# Reviewing nanobody mutations against a beta-lactamase family protein

The target was a beta-lactamase enzyme family protein from Thermosyntropha lipolytica, possibly a single domain of it.

Target sequence: MISPSENMQGIMMIGFFIRPVLPRLYTLAVLLEQAGSGRIGLDEDYVLRAEDKYVQGTRVEGSGILKGMKPGKIYSYRELAYLMITASDNVAANIILDRIGFPIVNKNMLKYYFL

Starting nanobody, numbered sequentially along the chain: QVQLVESGGGLAKPGGSLRLSCVATGTILRIRTMGWYRQAPGKDRELVAEIASDGSTNYADSVKGRFTISRDDAKNAVYLQMSDLKSEDTAVYYCNIFARLRRNGNEFSRTYWGQGTRVTVSS

Folding the sequences together gives this model.
Amino acid sequence: MISPSENMQGIMMIGFFIRPVLPRLYTLAVLLEQAGSGRIGLDEDYVLRAEDKYVQGTRVEGSGILKGMKPGKIYSYRELAYLMITASDNVAANIILDRIGFPIVNKNMLKYYFL
Amino acid sequence: QVQLVESGGGLAKPGGSLRLSCVATGTILRIRTMGWYRQAPGKDRELVAEIASDGSTNYADSVKGRFTISRDDAKNAVYLQMSDLKSEDTAVYYCNIFARLRRNGNEFSRTYWGQGTRVTVSS
Repeated sequence: MISPSENMQGIMMIGFFIRPVLPRLYTLAVLLEQAGSGRIGLDEDYVLRAEDKYVQGTRVEGSGILKGMKPGKIYSYRELAYLMITASDNVAANIILDRIGFPIVNKNMLKYYFL
Repeated sequence: QVQLVESGGGLAKPGGSLRLSCVATGTILRIRTMGWYRQAPGKDRELVAEIASDGSTNYADSVKGRFTISRDDAKNAVYLQMSDLKSEDTAVYYCNIFARLRRNGNEFSRTYWGQGTRVTVSS
């Protein structure tokens, strides 16, 4: 009998193989796992920075609201996850990926999130 | 654990000066952005000044020409020289750093806040 957690992990691995169908769901699953283990607080503050809008000088484009917001605004990781999922916010995804240890480190990875 | 120690706040008269200091302690690979935010009663916390690792700075319009931010990476410290103080500068000032860390083989960046230091400017 497969537990809900093991089934979700299997679904996430299939999603990785079928790129780019589920990158934000994988990111969410890792964030929630780290929150459950206490490595991240969902209510932990993040300050939006100008650099969050770029990867190696390439602007993070696509859907979402954060690309148009001024640096210095404060969000929780819970709010960033909400924006990533509901608004397909690619800046929020970039922020979350760095925090969970899988940063977008070059523009080729950035294209993966545009689809 | 990363901790921020702030100092230098207090009471000033209009036109006066204060220098805020913040030192980060703990195991840090490097500090990306450092900065100062402030919160007056009944208002949201707002950016005052920030300085990136390459030395580039960003200031709120309300403090340009009066405040100067600087950093000392050898000490993991950030400073805010506040000159020509106005009553509108009265607030609690918070140090903020964006630090790169390593935990259990993983690298990531995380935001840290100081506890705040009060600055009061009154005639």

Every structure and every effect on binding described here was predicted by computation, not measured.

## Step 1: I97Y

I97Y, in the binder's CDR3, gave a much poorer predicted binder than the starting design, which stayed the parent (the best design so far). The isoleucine had only grazed target R49, and the tyrosine variant had no reliable pose. So small a contact does not explain the loss, though the bulky ring may have disturbed the base of the loop.

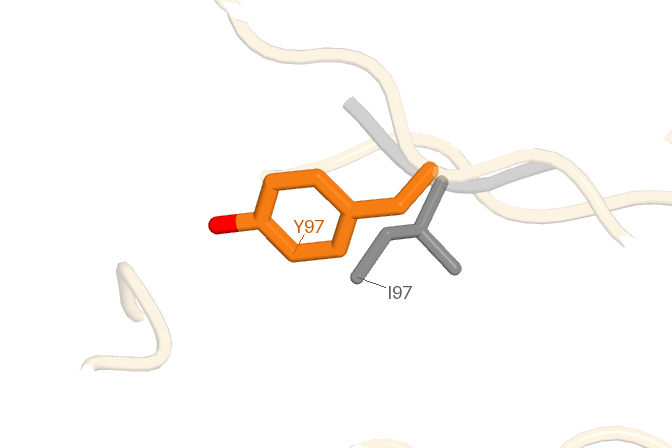
Binder I97Y laid onto the parent's pose, with the old side chain gray and the new one orange; target residues, blue in these close-ups, are too distant to appear. These views use one predicted model apiece and draw its polar contacts as dashes; the description keeps to bonds found in a majority of the models.

## Step 2: F98Y and R110D

With F98Y and R110D together in CDR3, the nanobody was less likely to bind, by the model, and both were dropped. Binder F98 had rested against target Y46 and R49. Binder R110 had lain against target E44 and formed a salt bridge with it, while sitting near the like-charged target R99. The variant could not be placed with confidence. An aspartate facing E44 was a plausible cause, but its effect could not be separated from that of the added hydroxyl at 98.

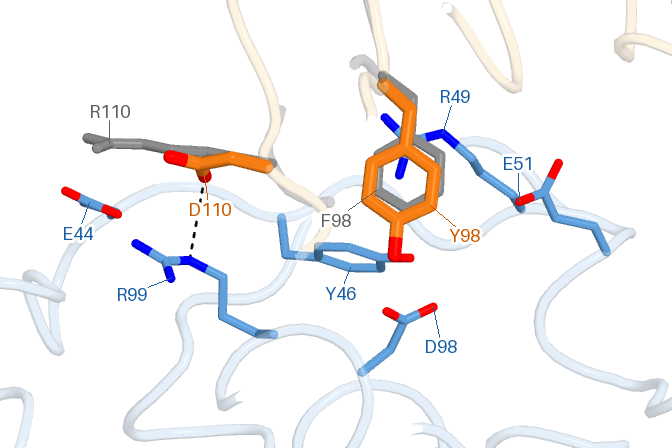
Binder F98Y and R110D, with target E44, Y46, R49, E51, D98 and R99.

## Step 3: N96F and T111R

The CDR3 pair N96F and T111R made a far poorer predicted binder and was discarded. Binder N96 had hydrogen-bonded to target R49, and binder T111 had brushed target D45, Y46, V47 and R49. No dependable pose emerged. Phenylalanine cannot supply that hydrogen bond, and a new arginine might repel R49, so either mutation could have been responsible.

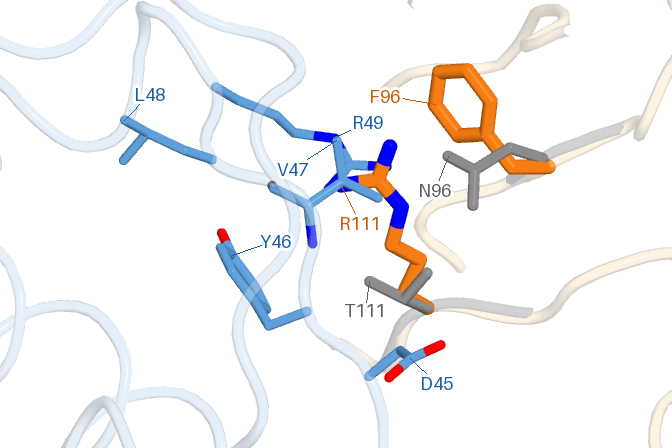
Binder N96F and T111R laid onto the parent's pose, with target D45, Y46, V47, L48 and R49.

## Step 4: F108R

F108R left the nanobody much less likely to bind, by the model, so the parent was unchanged. The CDR3 phenylalanine had leaned on target R99, and with arginine there the complex had no trustworthy arrangement. An aromatic ring can lie favorably along an arginine, whereas a second positive charge probably suited this basic patch badly.

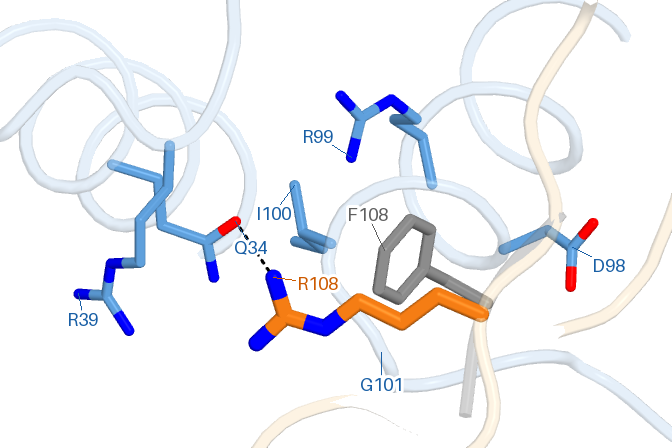
Binder F108R, with target R39, D98, R99, I100 and G101.

## Step 5: R110K

R110K produced a better predicted binder and became the parent. The lysine still lay against target E44 and near target R99, but the arginine's salt bridge to E44 was gone. Elsewhere, binder T33 gained contact with target R49. These contacts do not clearly explain the gain, although they suggest that the salt bridge was dispensable with the positive charge retained.

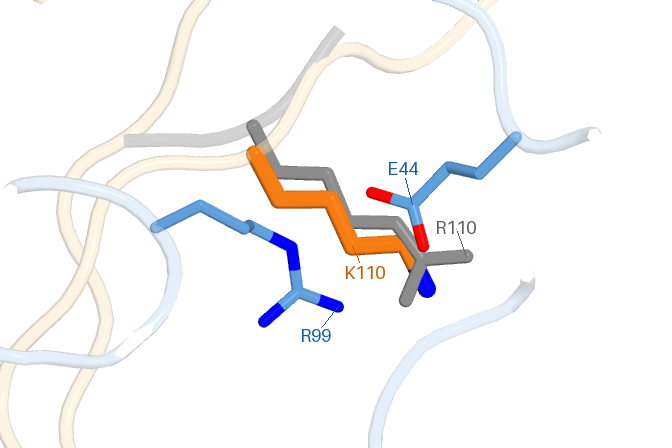
Binder R110K, with target E44 and R99.

## Step 6: S109N

By the model, S109N made binding far less likely, and it was not kept. Like the serine, the CDR3 asparagine hydrogen-bonded to target D98, including through the backbone. The losses lay elsewhere: binder R32 gave up its salt bridge to D98, and binder Y37 came away from target G72. The larger side chain may have preserved its own bonds at the cost of shifting the nanobody.

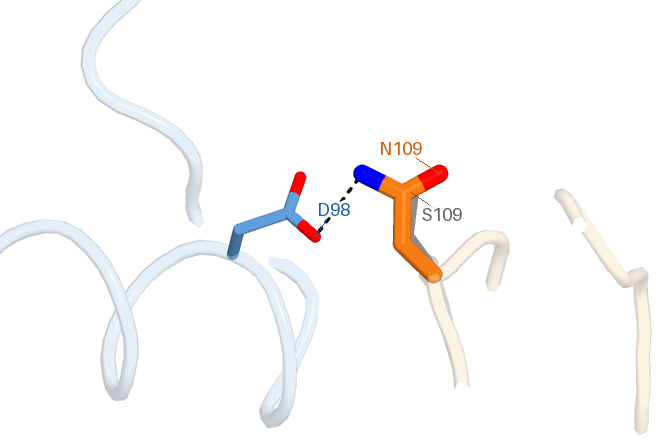
Binder S109N, with target D98.

## Step 7: F98Q and F108Y

Combining F98Q with F108Y gave a much poorer predicted binder, and neither was carried forward. The parent's phenylalanines had covered target Y46 and R49 (from binder position 98) and target R99 (from 108). The variant's placement was uncertain. Both mutations added polarity to side chains that had been packing against the target, which may have mattered, but neither was tested alone.

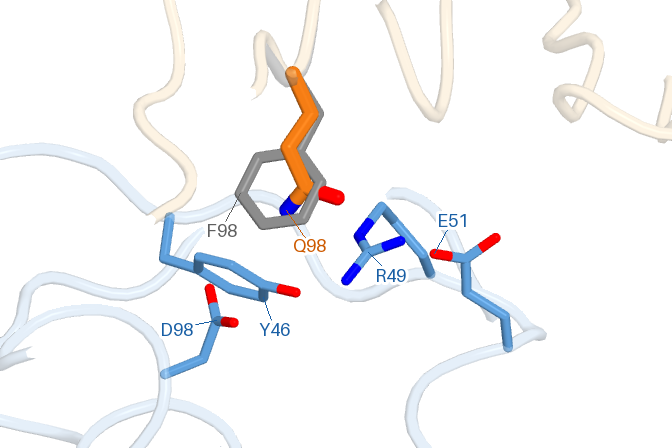
Binder F98Q laid onto the parent's pose, with target Y46, R49, E51 and D98.

## Step 8: G105E and S109T

G105E with S109T was far less likely to bind, by the model, and the parent stood. Neither glycine nor glutamate at CDR3 position 105 held a stable contact. Binder T109 lost the serine's hydrogen bonds to target D98 and only skimmed target R99, while binder R100 lost its salt bridge to D98.

New contacts, from binder L47 to target P71 and from binder E50 to the backbone of target A50, evidently did not compensate. As in step 6, the loss coincided with a weaker hold on D98, though replacing the flexible glycine could also have contributed.

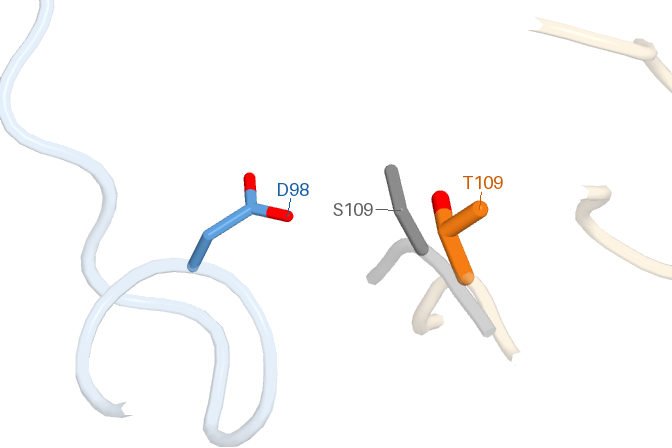
Binder S109T, with target D98.

## Step 9: K110E

A much poorer predicted binder came from K110E, which was set aside. The lysine had touched target E44 and sat near target R99, and the glutamate variant found no convincing pose. Reversing the charge might have been expected to relieve repulsion from R99, but it also brought an acid toward E44, which may have cost more.

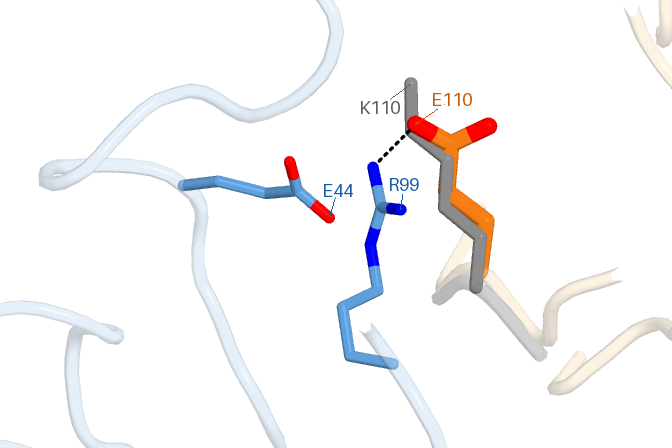
Binder K110E, with target E44 and R99.

## Step 10: R32Y

R32Y, in CDR1, sharply lowered the likelihood of binding, by the model, and was rejected. The arginine had formed salt bridges with target E51 and D98. A neutral tyrosine could not replace that pairing, which probably explains why the variant lacked a well-defined pose.

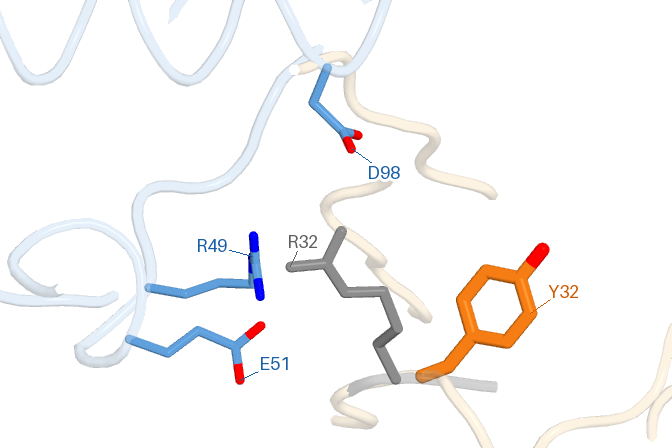
Binder R32Y laid onto the parent's pose, with target R49, E51 and D98.

## Step 11: N58Y

With N58Y in CDR2, the nanobody was more likely to bind, by the model, and this variant became the parent. The asparagine had scarcely reached target P71, whereas the tyrosine packed against it. Aromatic rings pair well with proline, so better coverage of this loop was a likely source of the gain.

Binder L47 also met P71, binder E50 hydrogen-bonded to the backbone of target A50, and binder T111 bonded to target R49. Binder S109 lost a hydrogen bond to target D98.

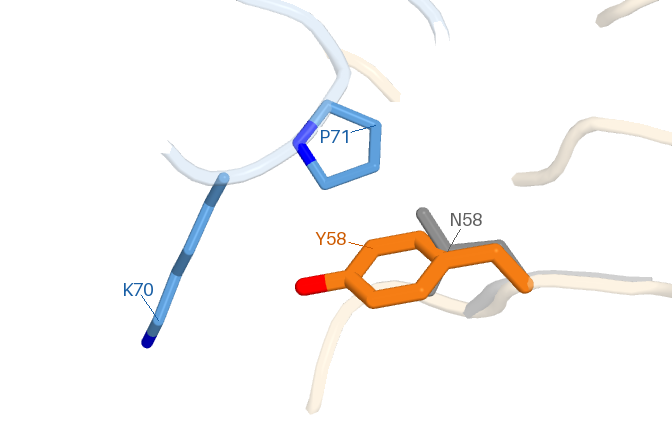
Binder N58Y, with target K70 and P71.

## Step 12: R32Q

R32Q yielded a far poorer predicted binder and was not retained. The glutamine made no lasting contact where the arginine had bridged target E51 and D98. Binder N106 also lost its hold on target I100, G101 and F102, despite gains between binder S109 and target D98 and between binder K110 and target E44. Since both an aromatic and a polar neutral replacement had fared badly, position 32 appeared to need its positive charge.

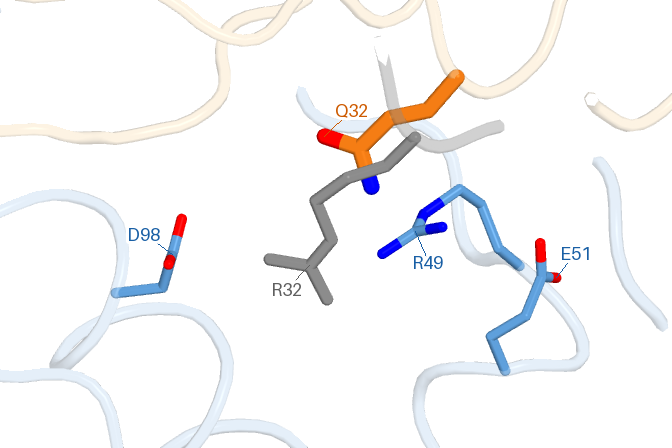
Binder R32Q, with target R49, E51 and D98.

## Step 13: K110E

On the parent carrying Y58, K110E again made binding much less likely, by the model, and was dropped. Here the lysine had lain against target R99 despite their like charges, yet the glutamate hardly reached it. Binder N106 lost its contacts with target I100, G101 and F102, while binder T33 gained a backbone hydrogen bond to target E51. The apparent charge clash was thus a poor guide, perhaps because lysine's long aliphatic stem helped seat the loop.

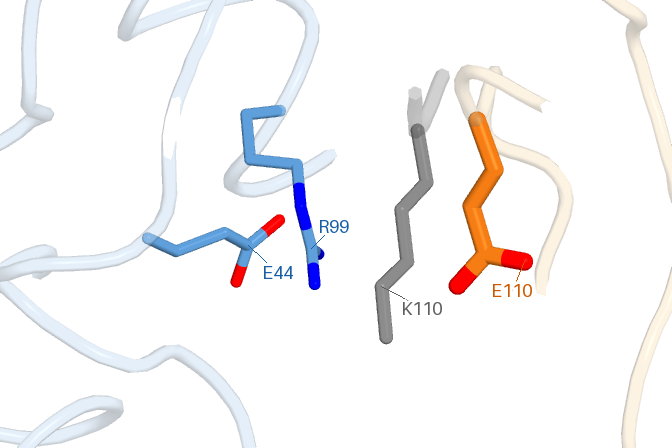
Binder K110E, with target E44 and R99.

## Step 14: F98L and N106I

F98L and N106I together gave a better predicted binder, and both passed into the new parent. Binder L98 kept the phenylalanine's contacts with target Y46 and R49. Binder I106 stayed against target G101 but lacked the asparagine's hydrogen bonds to the backbone of target I100 and F102.

Elsewhere, binder R32 settled against target E51, binder T33 added a backbone hydrogen bond to E51, and binder E50 met target R49. The smaller leucine may have allowed a closer fit there, but neither mutation could be credited individually.

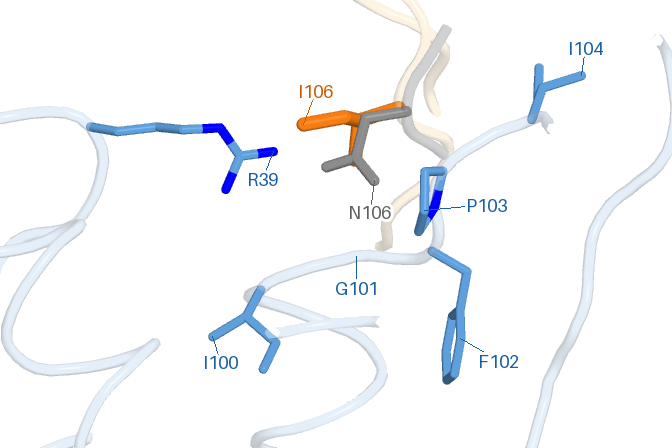
Binder N106I, with target R39, I100, G101, F102, P103 and I104.

## Step 15: L98V and F108S

The nanobody carrying L98V and F108S was a much poorer predicted binder, so the parent was kept. Binder V98 still reached target R49 but no longer Y46. Binder F108 had by now been resting on target R39, and serine made only glancing contacts with target D98 through G101.

Binder R32 gained a salt bridge to target D52 and binder S109 packed against target D98. However, R32 no longer packed against target E51, binder Y37 left target G72, and binder T111 lost its bond to target R49. Shrinking both side chains probably removed too much packing, in unknown shares.

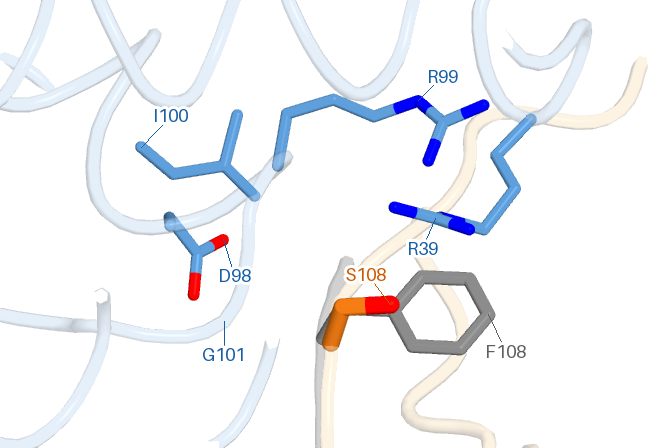
Binder F108S, with target R39, D98, R99, I100 and G101.

## Step 16: T33I

T33I, in CDR1, was far less likely to bind, by the model, and was not adopted. The threonine had touched target R49 and hydrogen-bonded to target E51 through side chain and backbone. Isoleucine touched both residues but bonded to neither. Binder E50 gained a salt bridge to R49 while losing its packing there and its bond to target A50, and binder R32 stopped packing against E51. The hydroxyl seemed to matter more here than added hydrophobic surface.

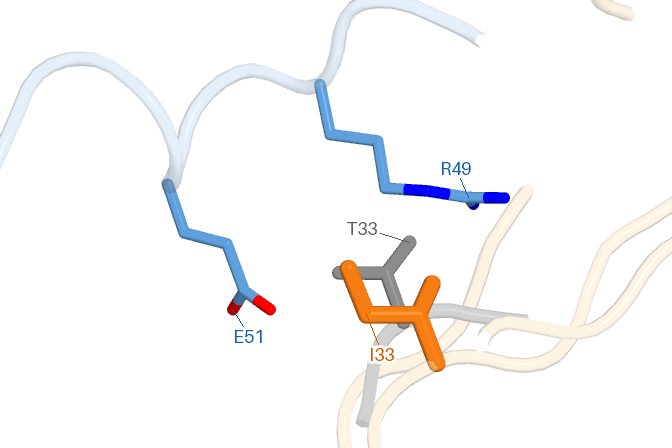
Binder T33I, with target R49 and E51.

## The resulting design

The best design came from step 14 and carried N58Y, F98L, N106I and R110K. It was a far better predicted binder than the start, with a confidently modelled interface.

Final sequence: QVQLVESGGGLAKPGGSLRLSCVATGTILRIRTMGWYRQAPGKDRELVAEIASDGSTYYADSVKGRFTISRDDAKNAVYLQMSDLKSEDTAVYYCNILARLRRNGIEFSKTYWGQGTRVTVSS

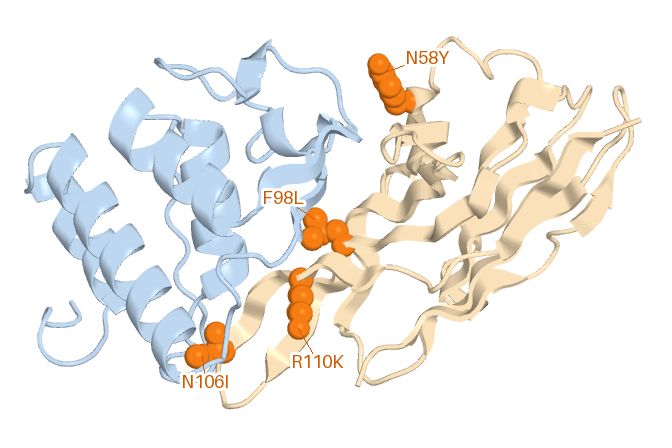
The whole final complex, with the target pale blue, the binder pale orange and the side chains that differ from the start as orange spheres.

## What the target wants from a binder

The predictions favored polar partners for target E51 and D98: arginine at binder 32 to bridge both, threonine at 33 to bond to E51, and a small serine at 109 beside D98. Binder R100 also paired with D98, and binder N96 and T111 bonded to target R49, though none of these was mutated alone.

Around that core, the predictions favored packing: tyrosine at binder 58 on target P71, leucine or phenylalanine at 98 against target Y46 and R49, and phenylalanine at 108 near target R39 and R99. Isoleucine at 106 was accommodated on target G101, and lysine was preferred at 110. The binder's framework residues Y37, L47 and W113 covered target V47, P71, G72 and I74 but went untested.

The predictions argued against neutralizing binder position 32, making 33 hydrophobic, enlarging 109, or placing tyrosine at 97, arginine at 108 or an acid at 110.